A tryptophan, the only one in its chain, sits on a helical face of a STAS domain-containing protein from Nitrospirota. That face is the target site for a 93-residue minibinder.

The target sequence, which may be one domain of the protein: MSKCITFKDELTIDDLLNNARSLWGELMRYDELTVDISAVKKVDVAAIQMLIATKKECEASGKNLIIRSSGKINEMMSFIGLKL

The starting binder: MEVVEIPKDEIEDGQKIEVERDNGDIILIEIEIKEITETSLRLIINLFDVTKGKPSIIELIYKDGKLTVKDLEKSPIPVVVFYKDGILTIIVF

In silico complex, binder last:
């Protein structure tokens, strides 16, 4: 079964530890995880790292990760030089 | 997941930290200082999965309030590194 986790407004270093704990908890419970950041208006390098780490863990454990993004967030990730 | 927090004034060149992931894998973290000034920090963070024999080398650069993390996407170890409010944080998933 799957779970959808939605972030809104800001996904940044300021709340990263709590968000990482939440994502990790859901990863342990579900075989498919959708992380929806399409409504996020601000991301930083730390948040993108969290998403990359989640993706790698899903790949290693055979879990399916779906990231729903936006054009704005994709541009910011490109500018920072990190890819999902 | 494991969280390591080190205040800037406690970071030492060649510092080693061992963490155990929830799956039992042992990760050795070694920090190399490339530059520390009043306003900047440049570190090489070496992570080695002792259990699986997989290395990871990540460079963290903090300058003028801006964080850059290089080679993170190449790491086989799922990790987050950042520096905020004088504290280096390493999260190992």
């Amino acid at each position: 079964m799957s779970k959808c986790i939605t972030f809104k407004d800001e996904l940044t270093i300021d709340d990263l530890l709590n968000n990482a704990r939440s994502l990790w908890g859901e990863l342990m419970r579900y075989d498919e995880l959708t992380v929806d950041i399409s409504a996020v208006k601000k991301v930083d390098v730390a948040a993108i790292q969290m998403l990359i780490a989640t993706k790698k863990e899903c790949e290693a454990s055979g879990k399916n990760l779906i990231i729903r993004s936006s054009g704005k967030i994709n541009e910011m990730m490109s500018f920072i030089g990190l890819k999902l | 997941m494991e969280v390591v927090e080190i205040p800037k004034d406690e970071i030492e060149d060649g510092q080693k930290i061992e963490v155990e992931r929830d799956n039992g894998d042992i990760i050795l973290i070694e920090i190399e200082i490339k530059e520390i000034t009043e306003t900047s920090l440049r570190l090489i963070i070496n992570l080695f999965d002792v259990t699986k024999g997989k290395p990871s080398i990540i460079e963290l650069i903090y300058k003028d309030g801006k964080l850059t993390v290089k080679d993170l996407e190449k790491s086989p170890i799922p990790v987050v590194v950042f520096y905020k409010d004088g504290i280096l944080t390493i999260i190992v998933f």

All structures and binding outcomes here are computed, and none is measured. Each design mutates the best binder so far, called the reference, and is compared with it.

We begin with P78→Q, in a binder loop where the proline rests against target A53. Against the reference, this mutation likely loses on predicted binding. The mutant cannot be placed on the target with confidence, so there are no new contacts to read. Proline is compact and restricts its backbone, and glutamine may supply neither the fit nor the loop shape.

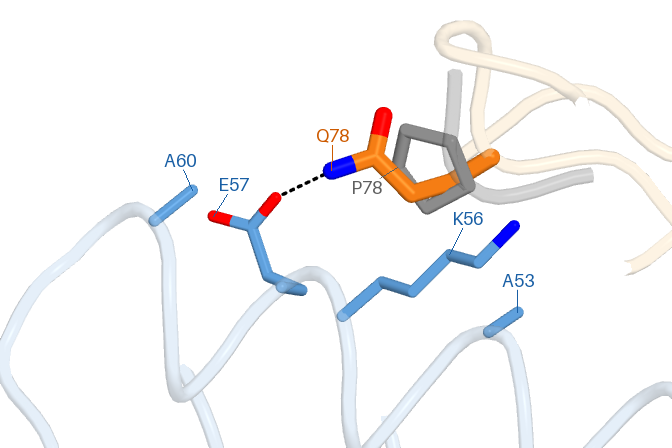
Binder P78→Q near target A53, K56, E57 and A60, with the old side chain in gray, the new one in orange and target residues in blue. Throughout, dashed lines are the polar contacts of just the one model drawn; some don't hold up in repeat predictions, and the text doesn't count them.

G65→H changes a loop glycine that has no stable contact with the target. Swapped into the reference, it is predicted to leave binding about the same. The histidine finds no lasting partner either, presumably because it lies outside the interface. A tie does not replace the reference, so the glycine stays.

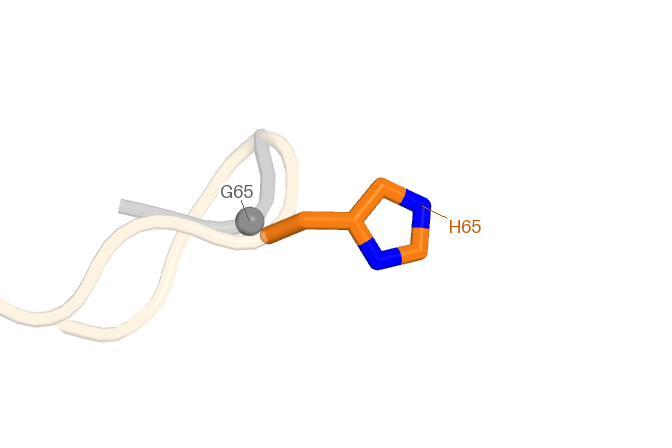
Binder G65→H, with no target residue near enough to draw.

V80→Y changes a valine in the binder's seventh strand that lies against target Q49 and M50. One would expect this variant to bind far more weakly than the reference. No reliable bound arrangement emerges. Plausibly, the space between strand and target cannot take a long, rigid aromatic side chain.

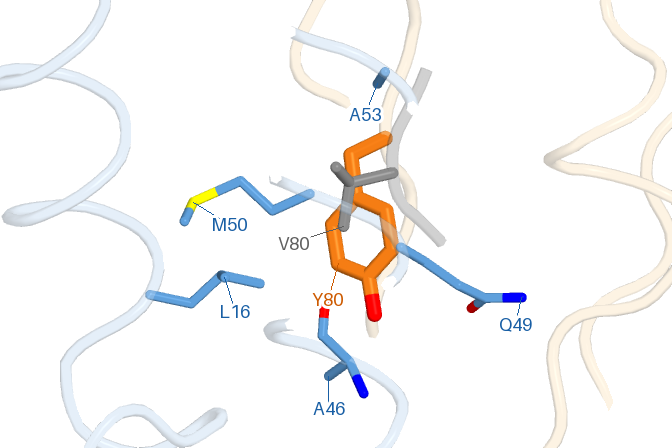
Binder V80→Y among target L16, A46, Q49, M50 and A53.

P78→T returns to the proline beside target A53. This design is predicted to lose to the reference on binding, and its position on the target is uncertain. Threonine is close to proline in size, so bulk alone is a poor explanation. Both replacements suggest a need for proline's backbone constraint or its nonpolar ring.

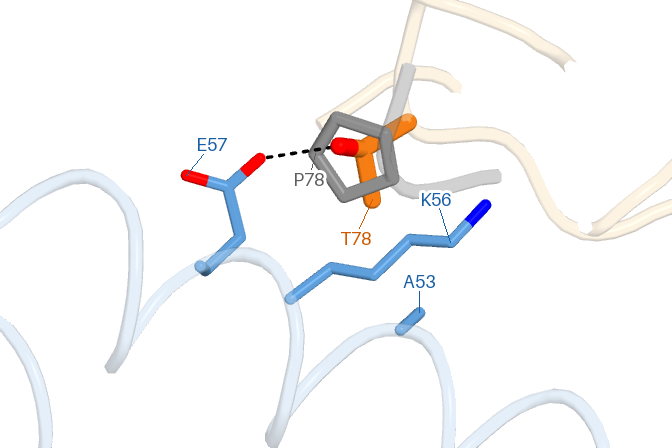
Binder P78→T beside target A53, K56 and E57.

V69→Q puts an amide in the sixth strand, where valine touches target V45 and Q49. In the model, the swap makes no clear difference to binding. The glutamine only grazes target A46 and Q49, and binder L72, P78 and V80 each lose some packing. Binder E73 gains a hydrogen bond to target Q49, which may offset those losses.

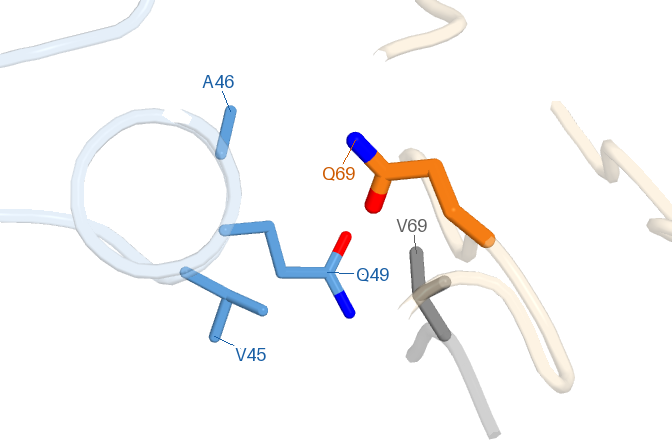
Binder V69→Q with target V45, A46 and Q49.

The next design pairs V80→L with F82→Y on the seventh strand. The valine contacts target Q49 and M50, and the phenylalanine target I13, L16 and A46. We would expect this design to bind about as tightly as the reference. The leucine adds target L16, the tyrosine lets go of target A46, and binder V81 loses its backbone hydrogen bond to target Q49. Each mutation could be neutral, or their effects could cancel.

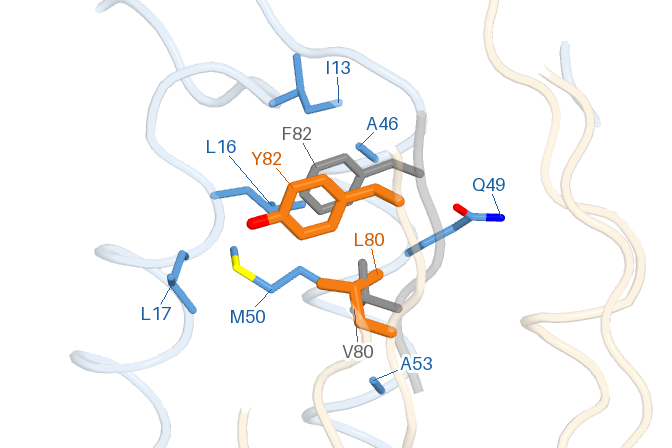
Binder V80→L and F82→Y with target I13, L16, A46, Q49 and M50.

R21→Y replaces an arginine in the binder's second strand that forms a salt bridge with target E57. Against the reference, it likely ties on modelled binding. The tyrosine makes no lasting contact, and binder D22 loses its hydrogen bond to target W24. These polar links may be worth little, since water competes for them.

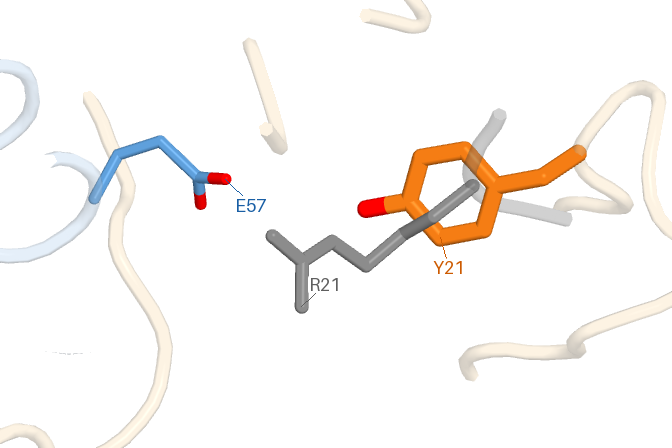
Binder R21→Y near target E57.

F82→M changes only the phenylalanine that rests on target I13, L16 and A46. Placed in the reference, it greatly boosts predicted binding. The methionine settles against target I13, D44 and A46, binder V80 gains target L16 and A46, and binder P78 meets target W24. In exchange, binder M1 and D22 lose contacts with that tryptophan, and the salt bridge to target E57 opens. A flexible side chain probably fits this hydrophobic patch better than a rigid ring, letting the strand seat more snugly. This design becomes the reference.

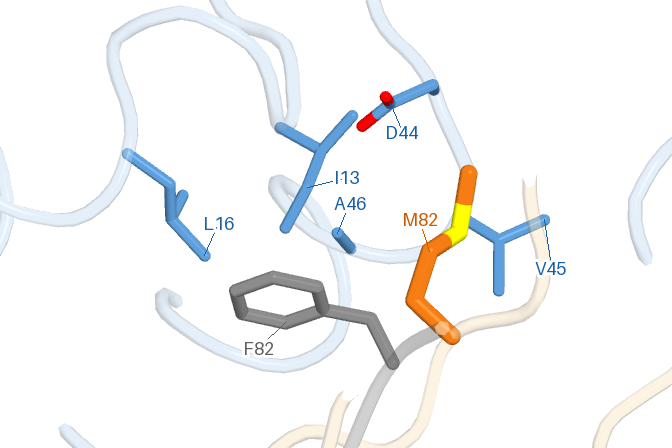
Binder F82→M with target I13, L16, D44, V45 and A46.

K74→E reverses the charge of a loop residue that only brushes target K56. The variant is expected to bind about as tightly as the reference. The glutamate's contact is just as light, and opposite charges that hardly meet probably contribute little.

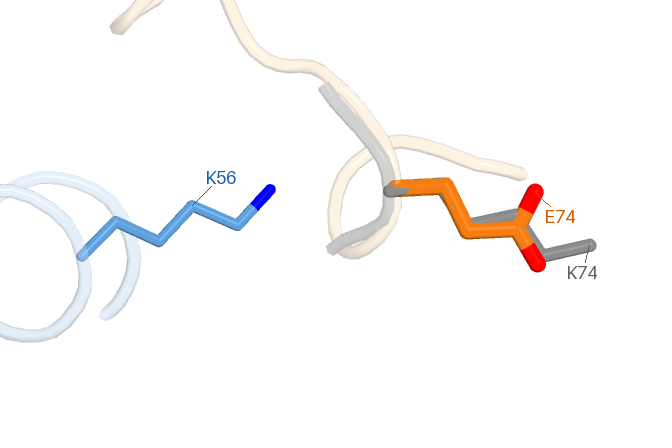
Binder K74→E near target K56.

Now take two loop mutations together, D22→E and L72→F. In the current reference the aspartate has no persistent target contact, and the leucine lies on target Q49 and I52. The pair is predicted to win on binding by a wide margin. The phenylalanine spreads over target V45, I48, Q49 and L82, with a backbone hydrogen bond to target K56, while the glutamate hydrogen-bonds to target W24. Binder M1 returns to that tryptophan and the salt bridge to target E57 re-forms, though binder P78 and V80 give up their recent gains. Broader hydrophobic cover and glutamate's longer reach may both help, and this comparison cannot separate them. Both mutations join F82→M in the new reference.

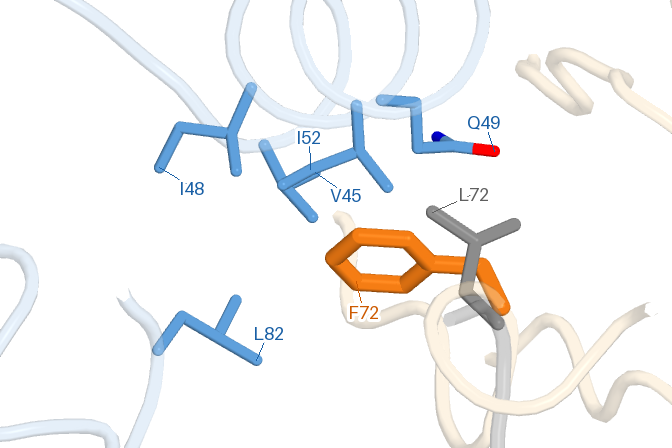
Binder L72→F with target V45, I48, Q49, I52 and L82.

F72→I replaces the ring lying across target V45, I48, Q49 and L82. Swapped into the reference, it impairs modelled binding. Isoleucine retains only target Q49 and loses the backbone hydrogen bond to target K56, while binder M1, R21 and E22 also lose contacts. A short, branched side chain seems unable to span this patch. Since binder E22 is still present, the ring appears to matter in its own right.

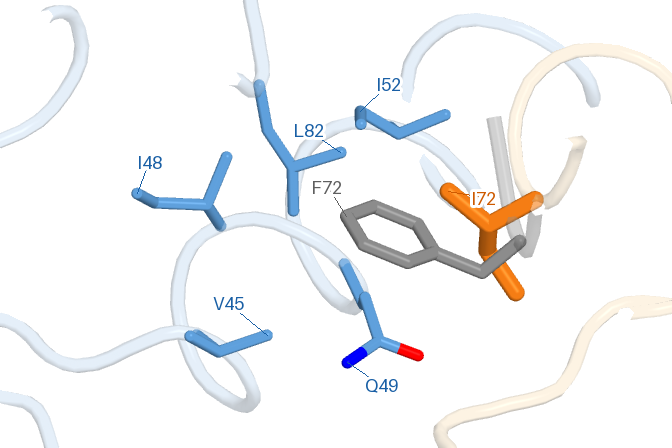
Binder F72→I with target V45, I48, Q49, I52 and L82.

Y83→F removes a hydroxyl from a seventh-strand residue that just skims target I13. One would expect binding about as tight as the reference's. The new ring is equally marginal, which likely explains the tie. Elsewhere, binder F93 gains target A20 and binder M82 loses target A46.

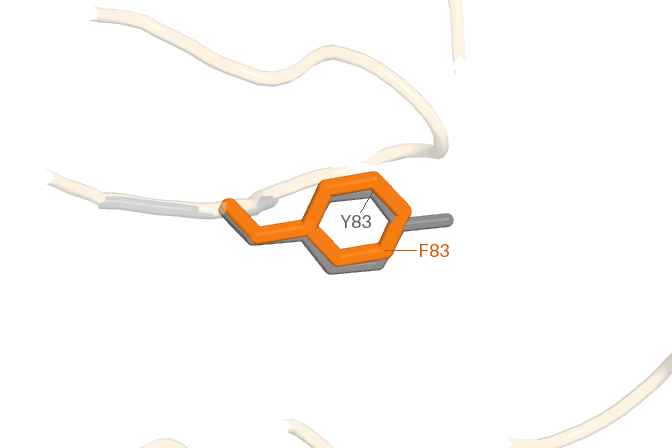
Binder Y83→F, with no target residue close enough to show.

P76→E changes a loop proline with no regular partner on the target. It likely ties with the reference on computed binding. The glutamate finds no partner either. Compare binder P78, which does touch the target: two prolines close in sequence need not matter equally.

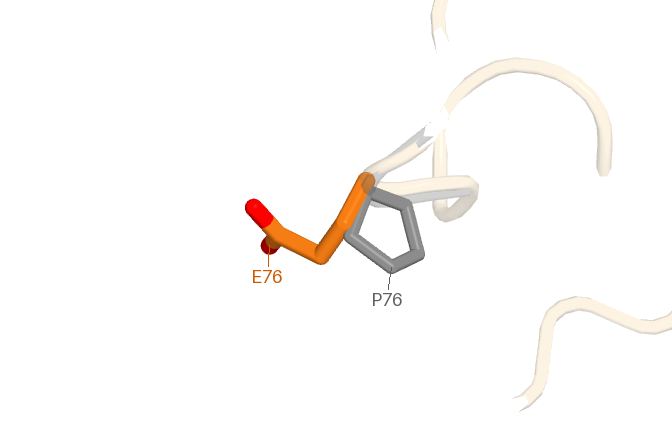
Binder P76→E, with no target residue within drawing range.

M1→Y alters the binder's first residue, which lies against target A20, R21 and W24. The swap is predicted to impair binding severely. Tyrosine keeps target A20 and R21 and hydrogen-bonds to the backbone of target L16 and L17, but leaves the tryptophan. Binder E22 loses its hydrogen bond, the salt bridge to target E57 breaks, and packing shifts elsewhere. The ring may unsettle the whole interface. Losing the tryptophan contact is unlikely to be the full explanation, because F82→M loses it too.

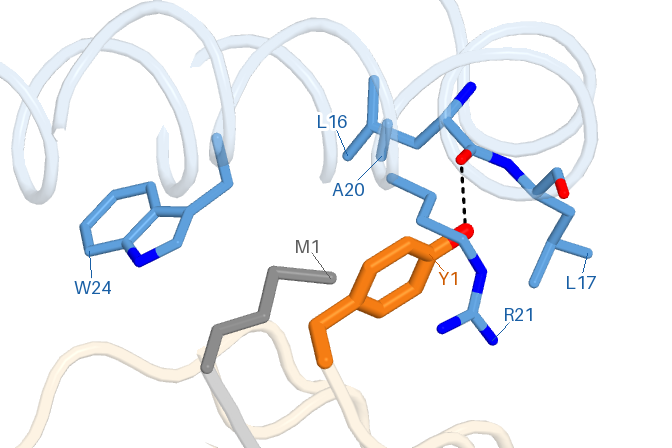
Binder M1→Y with target L16, L17, A20, R21 and W24.

F72→Y adds a hydroxyl to the ring covering target V45, I48, Q49 and L82. We would expect this variant to bind about as tightly as the reference. Tyrosine keeps those partners and adds target I52, while binder E22 loses its hydrogen bond. The aromatic ring is probably what counts here. The reference keeps phenylalanine.

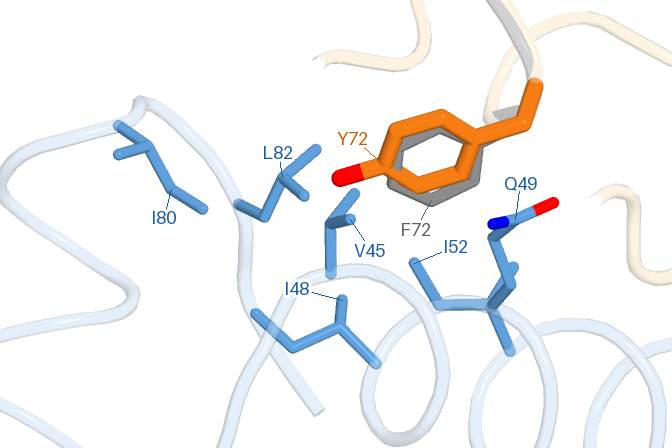
Binder F72→Y with target V45, I48, Q49, I52, I80 and L82.

R21→F again removes the binder arginine paired with target E57. Against the reference, the predicted result is a tie on binding. The phenylalanine has no lasting hold on the target, binder E22 loses its bond to target W24, and binder P78 picks up target K56. As with tyrosine, the salt bridge appears dispensable.

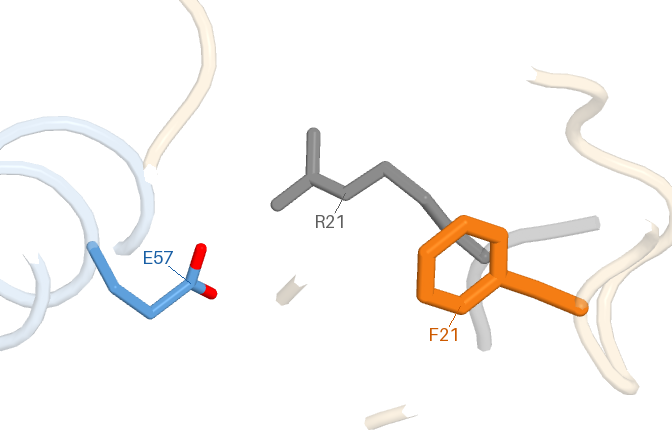
Binder R21→F near target E57.

E73→Y changes a loop residue that touches target L82 and makes a backbone hydrogen bond to target K56. Put into the reference, it leaves computed binding essentially unchanged. Tyrosine keeps both interactions, although binder F72 loses its own bond to that lysine. Backbone bonding probably asks little of this side chain.

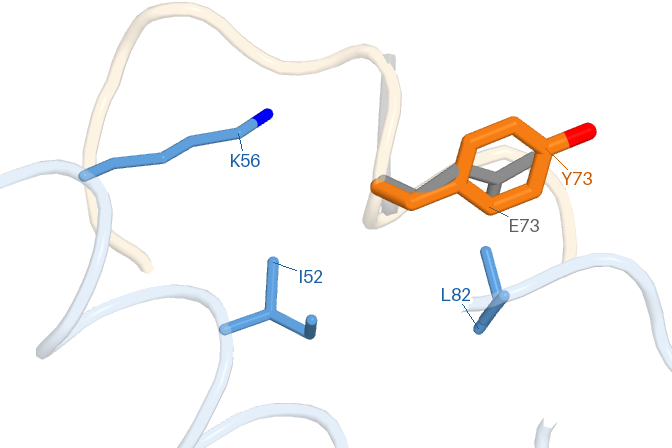
Binder E73→Y with target I52, K56 and L82.

The best design overall carries D22→E, L72→F and F82→M. It is predicted to bind far better than the starting binder, with a confidently modelled interface.

Its sequence: MEVVEIPKDEIEDGQKIEVERENGDIILIEIEIKEITETSLRLIINLFDVTKGKPSIIELIYKDGKLTVKDFEKSPIPVVVMYKDGILTIIVF

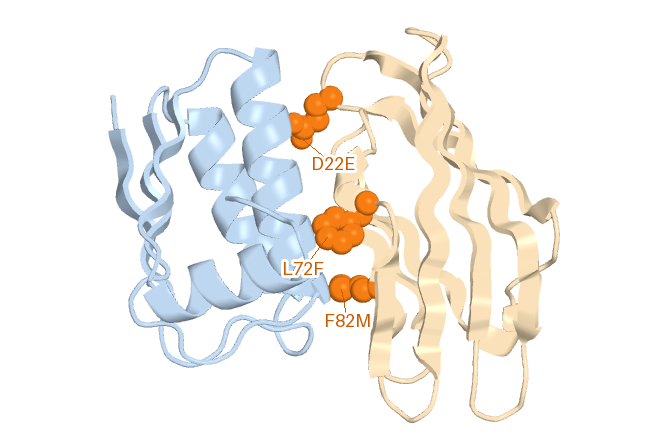
The whole final complex, with the target in pale blue, the binder in pale orange and the side chains that differ from the start as orange spheres.

For this target, the predictions favor hydrophobic side chains matched in shape to each patch. They favor flexible methionine at binder position 82, against target I13, L16 and A46, and an aromatic ring, F or Y, at binder position 72, across target V45, I48, Q49 and L82. They also favor keeping binder M1 beside target W24, binder P78 on target A53, and a modest aliphatic residue at binder position 80 against target Q49 and M50.

Binder backbone hydrogen bonds to target Q49 and K56, and a salt bridge from binder K84 to target D14, accompany this packing. Binder E22 reaches the tryptophan, but its own contribution is never isolated, and the salt bridge from binder R21 appears optional. The mutations tried at binder positions 65, 69, 73, 74, 76 and 83 make little predicted difference. What the predictions disfavor in the binder is tyrosine at position 1 or 80, glutamine or threonine at 78, and isoleucine in place of the ring at 72.